Researcher: The target is a phage RecA-dependent nuclease from Burkholderiales, possibly only one domain of it: MTRAESAYLGKVARLGCACCQLLGVGEEDTPVEIHHIREGQGMAQRAPHWLAVPLCVPCHRGDRGVHGDRSILRQLKCTELELLSWVISRTQS
The starting design is an antibody Fv, HC (VH) first and then LC (VL): VH: EVQLVQSGAEVKKPGESLKISCKGSGYDDILFIFGWVRQMPGEGLEWLGIIFDFSQLRKYSPSFQGQVTISVDKSINTAYLHWSSLKASDTAMYFCARIVVDILEGLRPTLVIGPWGQGTLVTVSS VL: EIQMTQSPSTLSASVGDRVTITCRASQSNEDFLAWYQQKPGKAPKLLIYKTDVLESGVPSRFSASGSGTEFTLTISGLQPDDFATYYCQQNYKGDLAFGQGTKVEIK

Computed backbone of the complex, before any changes:
Amino acid sequence: MTRAESAYLGKVARLGCACCQLLGVGEEDTPVEIHHIREGQGMAQRAPHWLAVPLCVPCHRGDRGVHGDRSILRQLKCTELELLSWVISRTQS
Amino acid sequence: EVQLVQSGAEVKKPGESLKISCKGSGYDDILFIFGWVRQMPGEGLEWLGIIFDFSQLRKYSPSFQGQVTISVDKSINTAYLHWSSLKASDTAMYFCARIVVDILEGLRPTLVIGPWGQGTLVTVSS
Amino acid sequence: EIQMTQSPSTLSASVGDRVTITCRASQSNEDFLAWYQQKPGKAPKLLIYKTDVLESGVPSRFSASGSGTEFTLTISGLQPDDFATYYCQQNYKGDLAFGQGTKVEIK
């Protein structure tokens, strides 16, 4: 992992949970895991660190989370790529 | 149509415990976000807190932090408001409500309250 | 923490009047605000969400506007059913702050 990728993931992590933020109850600088979007990726190692979305444990790996039954995405009426779009918008000036 | 049905009115004495309930029905979604609102006699609306059923994330009003417990049993779509020791100042109408999230242009959230339960009147007197 | 202040606290009006209720936020938060109507002994009812969008079934005589810290609810041609208490509300990071209420009474 490059220094640029590490610095970017640091910025992403400070946003707090993207799903909780979109629900209107989230706070910055709360504990998150980094969810790496795999849509459109094969077994090749391509840009894995830039396609990153910060998620709290329930929204990431919980029963209703992105790695669960994905009900959180249905509630938010958004895709993982739209979550990524939100992250990019919040990490740009 | 989403409906919220609350447990019946309660008459209690100071120091007693109490748990009132709010059962949701008519949902298409499997995620429930509940809020509790207090209205003291002749007064306005005061939020107590919200809870997300999927994460058990709780947000309490600072005025009520440590005074009540909000919980949810997602298997029966029911939210609870619990006092371990009631005070006379807890006498009020308590409403539950579903919290609706609407995501707008630019992925900005809006939280609105509705539908509401019918209310549970809690009276605490010696 | 955000505080919502409504004015006036009480308003006396006649059927057919145009009434305006103001809600002021202590700080700029989001552009979105909700309005509720409550009658005695009843649960509140959502009237307006997203600052200016009428909830389904709400009469067109209700309208609302605002941005930043200043928001208004207007009833054009007050009807007997409109005598009630009105509350504004915003969310700030899970703080569902209500205004203190505006009671609309018959003159």
I number residues sequentially along each chain, not by an antibody scheme. Where on the target does the binder sit?

Modeller: On a mostly greasy patch. Its helices supply C20, L22, L23, P58, C59, I72, L76 and W86, with polar or charged R74, Q75 and E82 among them. Loops add G24, V25, R64, K77 and C78. HC makes nearly all the contacts, through its three CDRs, while LC adds a backbone hydrogen bond from G94 to target G24. Every structure and every outcome here is a computed prediction, not a measurement, and may be mistaken. Each step starts from the template, the best design so far, and a variant replaces it only if it is predicted to be better.

Researcher: Step 1 is LC G94L, in CDR-L3, at the glycine that bonds to target G24. Is the variant expected to keep, gain or lose binding?

Modeller: It is likely to lose binding, so the template stays. The model finds no reliable placement for L94. Glycine has no side chain, so a plausible reason is that leucine's bulk doesn't fit where the two backbones meet.

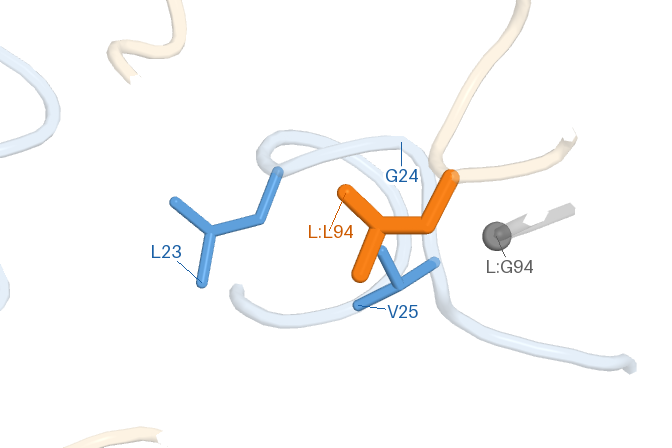
LC G94L near target L23, G24 and V25, with the old side chain in gray, the new one in orange and the target's residues in blue. Throughout, dashed lines are the polar contacts of just the one model drawn; the text counts only contacts that most of the models share.

Researcher: Step 2 is HC F52I, in CDR-H2. F52 lies against target L23. What verdict would you give it?

Modeller: Neutral; predicted binding is flat, and F52 stays in the template. I52 only grazes target L23 and V25. Isoleucine is smaller than phenylalanine but just as greasy, which may be why little changes.

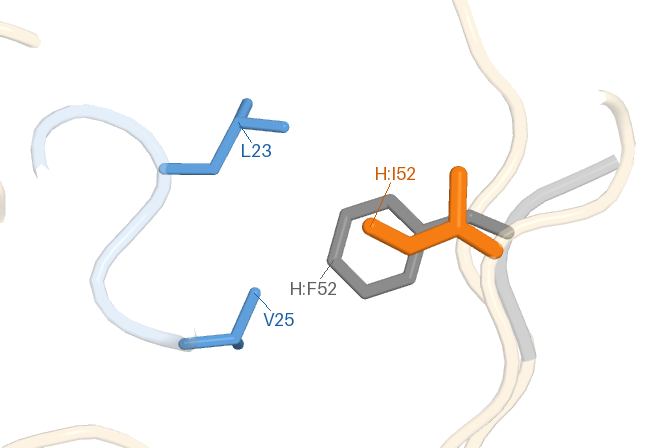
HC F52I beside target L23 and V25.

Researcher: Step 3 is HC I50V, also in CDR-H2, where I50 rests on target V25. What does it do to the strength of the complex?

Modeller: It weakens it, by prediction, and the template is unchanged. V50 has no dependable modelled position. Valine is one carbon shorter, so it probably fills the space against target V25 less well.

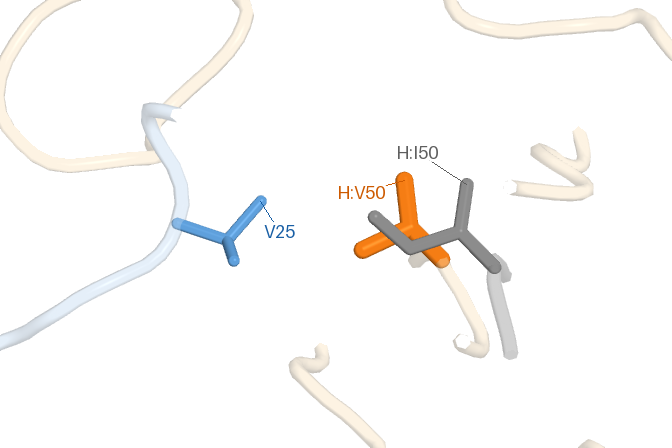
HC I50V beside target V25.

Researcher: Step 4 goes the other way in size: HC V101I, in CDR-H3. V101 touches target L23. Should I expect binding to be kept, gained or lost?

Modeller: Lost, and by a wide margin in the prediction. The template stands. The model can't place I101 with confidence. One extra carbon is a small addition, but the likeliest reading is that this spot has no room for it.

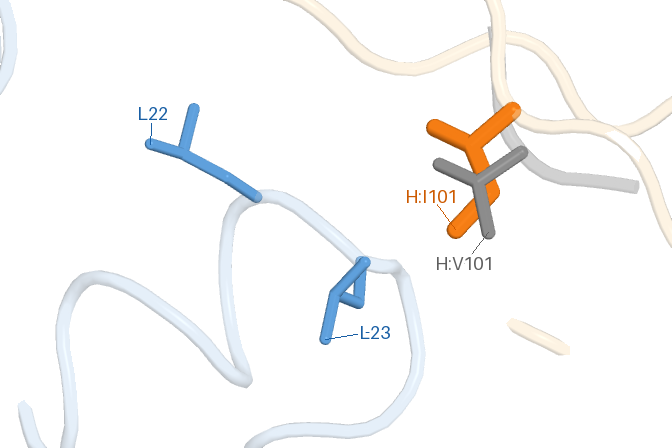
HC V101I near target L22 and L23.

Researcher: Step 5 joins two changes, HC S55V/L107R. S55, in CDR-H2, sits on target P58. L107, in CDR-H3, lies among target L22, E82 and W86. Your verdict?

Modeller: Unfavourable; predicted binding drops sharply, and neither change is kept. Neither new side chain gets a trustworthy position. A charged arginine in L107's greasy surroundings is a possible cause, but the pair can't tell us which change does the harm.

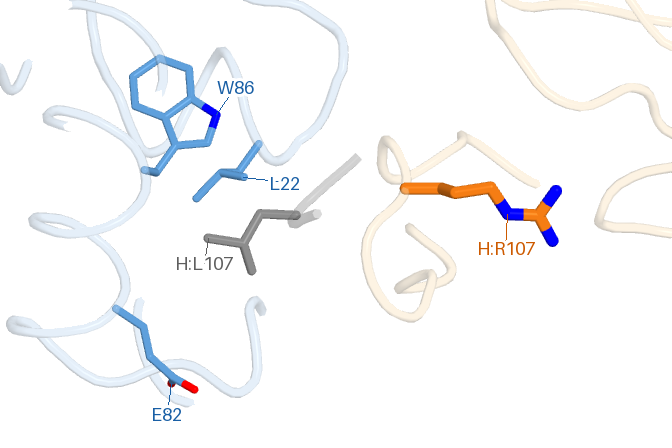
HC L107R, laid onto the earlier pose, near target L22, E82 and W86.

Researcher: Step 6 is HC I30V, in CDR-H1. I30 touches target R64 and S71. Does the complex get stronger or weaker?

Modeller: Nothing notable is predicted either way, so I30 stays. V30 still lies against target R64 but no longer reaches S71. The two side chains are alike in character and differ by one carbon, which probably matters little here.

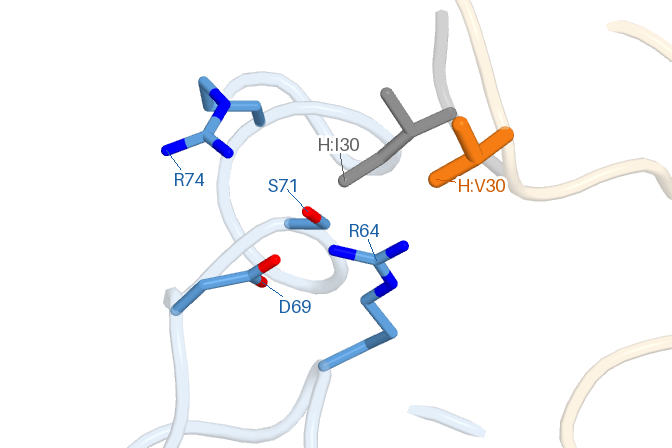
HC I30V near target R64, D69, S71 and R74.

Researcher: Step 7 returns to CDR-H3 with HC L107G alone, removing the side chain that meets target L22, E82 and W86. Is binding expected to hold?

Modeller: No, it is likely to fall, and the template keeps L107. G107 has no reliable modelled contact. With no side chain, glycine can't cover the greasy surface that leucine does, and that is the probable cost.

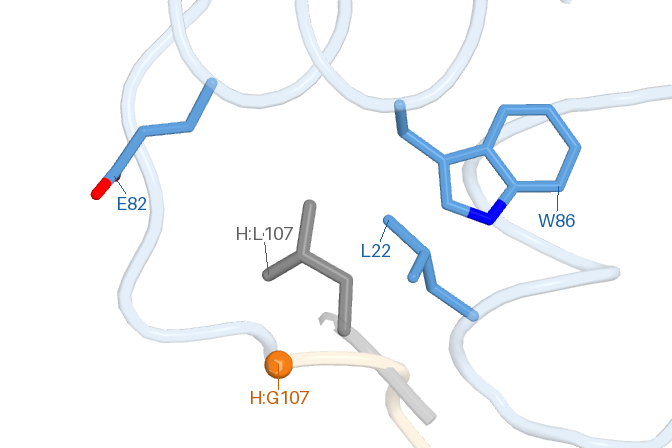
HC L107G, laid onto the earlier pose, near target L22, E82 and W86.

Researcher: Step 8 pairs HC L31D with LC N91D. L31, in CDR-H1, touches target R64, S71 and Q75. N91, in CDR-L3, only just reaches target G24. What verdict?

Modeller: Unfavourable, with a large predicted loss, so both changes are dropped. Neither aspartate is placed with confidence. An acid near target R64 sounds attractive, yet no salt bridge appears. Losing L31's greasy contact may be part of the cost, though the pair doesn't separate the two changes.

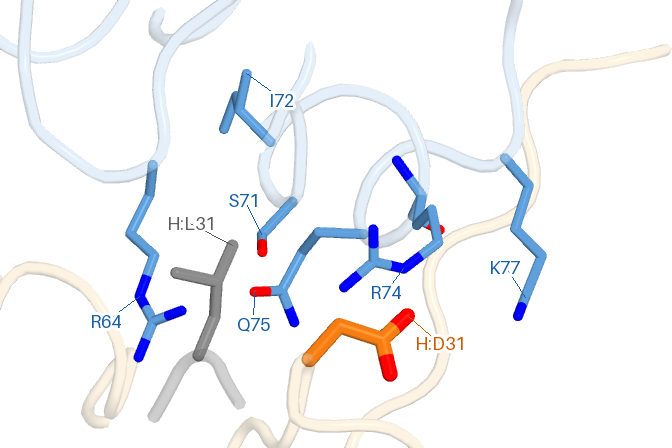
HC L31D near target R64, S71, I72, R74, Q75 and K77.

Researcher: Step 9 is HC I33L/F54Y. I33, in CDR-H1, has slight contact with target L23. F54, in CDR-H2, covers target P58, C59, R64 and I72. What happens to the strength of the complex?

Modeller: The prediction strengthens it greatly, and this variant becomes the template. L33 now sits firmly against target L23. Y54 still covers P58, C59 and R64, and its side chain hydrogen-bonds to the target backbone at P58, D63, R64 and G65. The modelled salt bridge from HC K59 to target E27 disappears. Tyrosine's added hydroxyl suits a site with exposed backbone, but the gain belongs to the pair.

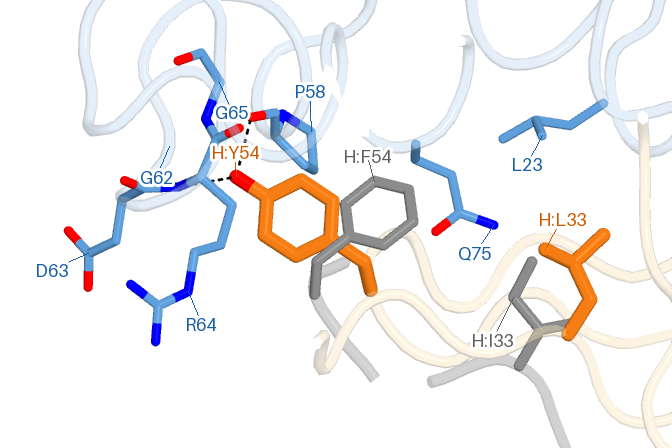
HC I33L and F54Y near target L23, P58, G62, D63, R64, G65 and Q75.

Researcher: Step 10 is HC L31A/L57I on that new template. L31 touches target R64, S71, I72 and Q75, and its backbone bonds to Q75. L57, in CDR-H2, lies on target C20 and V25. Keep, gain or lose?

Modeller: Likely to lose binding, so the template stays put. I57 keeps both of L57's contacts. A31 keeps only the backbone hydrogen bond to Q75. Alanine's small side chain may leave that surface uncovered, but the loss can't be pinned on either change.

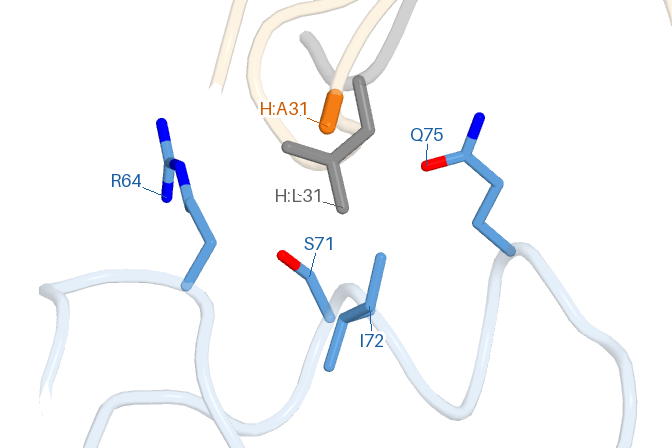
HC L31A near target R64, S71, I72 and Q75.

Researcher: Step 11 is HC L57R alone, putting a charge where leucine lies on target C20 and V25. Your verdict?

Modeller: Favourable; predicted binding goes up, and R57 enters the template. It rests on the same two residues, so the contacts don't account for the gain. Arginine's long carbon chain can at least stand in for leucine's greasy contact.

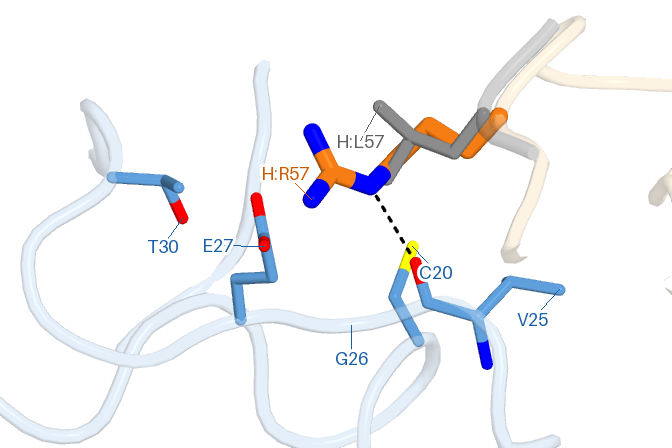
HC L57R near target C20, V25, G26, E27 and T30.

Researcher: Step 12 is LC K93R, in CDR-L3. K93 has no steady contact with the target. What does the change do to the complex?

Modeller: Nothing notable, according to the prediction, and K93 remains. R93 comes near target R90, which carries the same positive charge. Since lysine is positive too, the swap leaves the charge as it was, which fits a flat result.

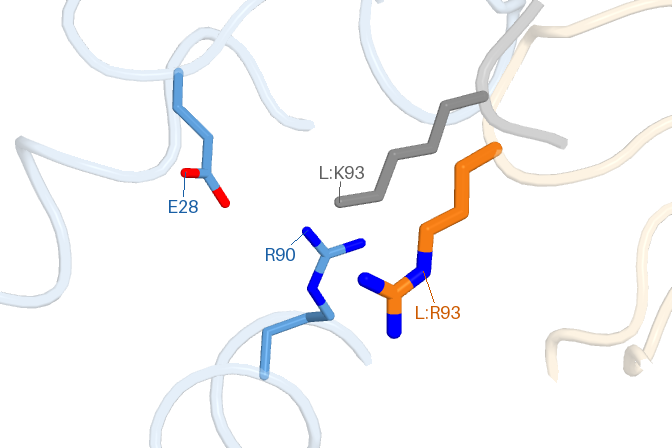
LC K93R near target E28 and R90.

Researcher: Step 13 is HC I103G, in CDR-H3. I103 lies against target L22, L76 and C78. Is the variant expected to keep its binding?

Modeller: It is expected to do better than that and gain, so G103 joins the template. G103 itself has only slight contact with target K77. Nearby, HC V101 picks up target L76, while HC L107 lets go of E82. Perhaps removing the bulk lets the loop settle closer, but that is an inference.

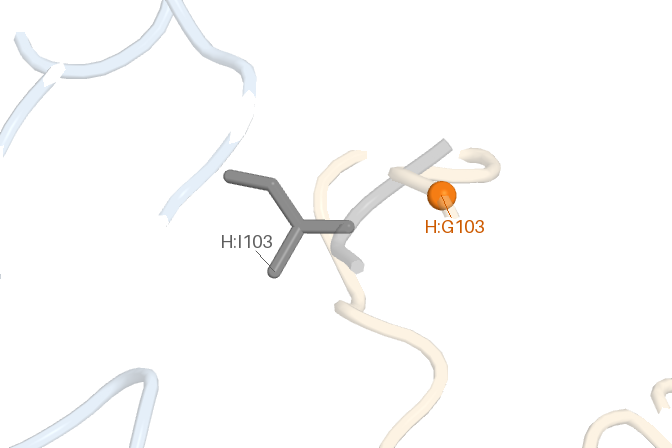
HC I103G, with the old binder laid onto the new pose and no target residue close enough to draw.

Researcher: Step 14 is HC L111R, further along CDR-H3, where L111 has only a light touch on target L23. What verdict?

Modeller: Neutral; binding is predicted to stay flat, and L111 is retained. R111's side chain hydrogen-bonds to the target backbone at Q21 and L22, and HC G103 gains a backbone-to-backbone bond with L76. Why these additions bring no predicted gain isn't clear from the contacts.

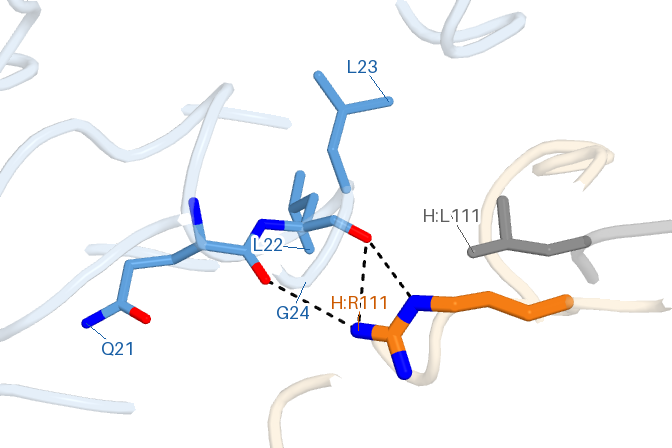
HC L111R near target Q21, L22, L23 and G24.

Researcher: Step 15 is HC R98Y/L104E, both in CDR-H3. R98 hydrogen-bonds to target Q75, and L104 lies on target C78 and E82. Stronger or weaker?

Modeller: Weaker, by prediction, and the template doesn't change. Y98 has only a faint contact with Q75, and E104 with target K77. HC Y54 gains a side-chain bond to the backbone of G65, evidently not enough to compensate. Putting an acid near target E82 may hurt, but the lost R98 bond may matter as well.

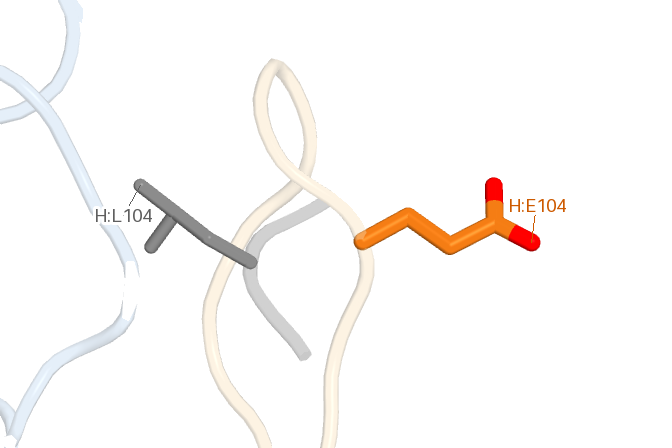
HC L104E, with the old binder laid onto the new pose and no target residue close enough to draw.

Researcher: Step 16 is HC L33I, which puts isoleucine back at a position changed in step 9. L33 lies on target L23. Is binding likely to be kept, gained or lost?

Modeller: Lost, the model suggests, so L33 stays. I33 still lies on L23, and the listed contacts don't explain the drop. The two residues are equally greasy and differ only in shape, so shape may matter here. The result also hints that L33 contributes to the gain in step 9, without measuring Y54's share.

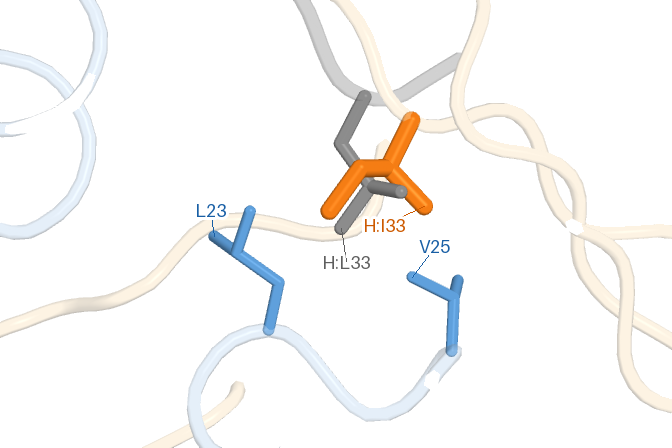
HC L33I near target L23 and V25.

Researcher: Step 17 is HC I30P/D53S, in CDR-H1 and CDR-H2. In the current template neither I30 nor D53 has a steady contact with the target. What verdict?

Modeller: Favourable; predicted binding rises, and both changes go into the template. P30 and S53 don't hold the target either. The new contacts are close by in CDR-H1: D28 hydrogen-bonds to target Q75 through both backbone and side chain, and F32 reaches I72. The effect looks indirect, and the pair doesn't show which change brings it about.

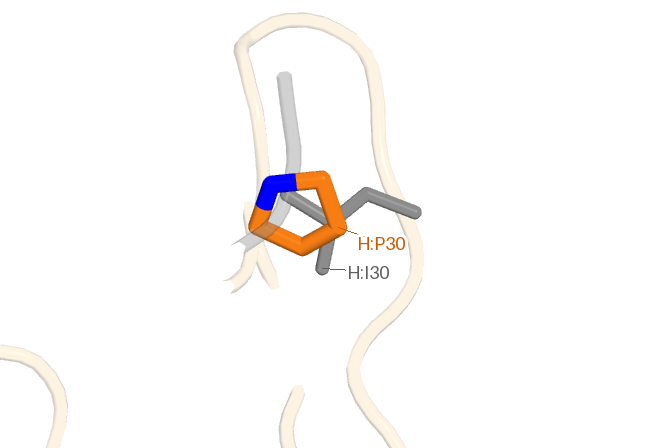
HC I30P, with no target residue close enough to draw.

Researcher: Step 18 is HC S55D, in CDR-H2, at the serine that sits on target P58. What does it do to the strength of the complex?

Modeller: It is predicted to weaken it badly, so S55 stays. D55 has only marginal contact with P58. Y54 does gain contact with P58, including a side-chain bond to its backbone, and P30 meets R64. But D28 loses its salt bridge with target R74 and its bonds to Q75. A negative charge is probably a poor match for greasy P58.

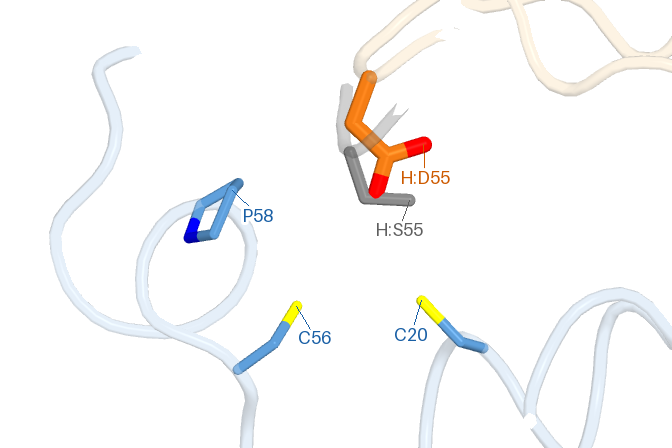
HC S55D near target C20, C56 and P58.

Researcher: Which design stands at the end?

Modeller: The template from step 17, which differs from the start by HC I30P, I33L, D53S, F54Y, L57R and I103G. It is predicted to be far better than the starting design, and its sequence, HC then LC, is: VH: EVQLVQSGAEVKKPGESLKISCKGSGYDDPLFLFGWVRQMPGEGLEWLGIIFSYSQRRKYSPSFQGQVTISVDKSINTAYLHWSSLKASDTAMYFCARIVVDGLEGLRPTLVIGPWGQGTLVTVSS VL: EIQMTQSPSTLSASVGDRVTITCRASQSNEDFLAWYQQKPGKAPKLLIYKTDVLESGVPSRFSASGSGTEFTLTISGLQPDDFATYYCQQNYKGDLAFGQGTKVEIK

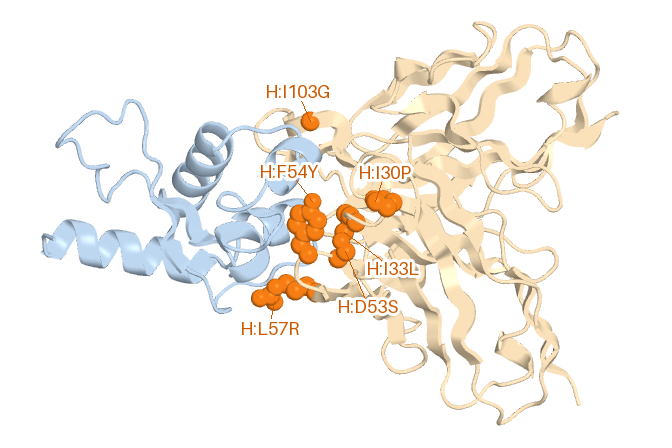
The whole final complex, with the target in pale blue, the binder in pale orange and the changed side chains as orange spheres.

Researcher: So what does this target want from a binder?

Modeller: The predictions favor a heavy chain that covers the greasy patch with closely sized side chains. Around target L23 and V25, that means isoleucine at HC 50, leucine at 33 and valine at 101, since near relatives at each are predicted to lose. Position 52 is more forgiving, as F52I is neutral. L107 should stay greasy: glycine alone costs binding, and arginine fails too, though only alongside S55V.

Bulk isn't always welcome. Glycine is favored over isoleucine at 103, and 55 suits a small, uncharged serine. Aspartate there is strongly disfavored, while valine was tried only with L107R. Arginine is favored over leucine at 57.

Polar contacts help at the edges. In the final model, D28 pairs with target R74 and Q75, D102 with K77, and R98 bonds to Q75. Tyrosine at 54 arrives with a large gain, shared with L33. P30 and S53 also come as a pair, so their separate worth is open.

What to avoid is an acid at 55, a side chain at LC 94 as large as leucine, and trimming 50 or 107. Changes at HC 31, 98 and 104 also look risky, but each was tried only in combination, so those warnings are weaker.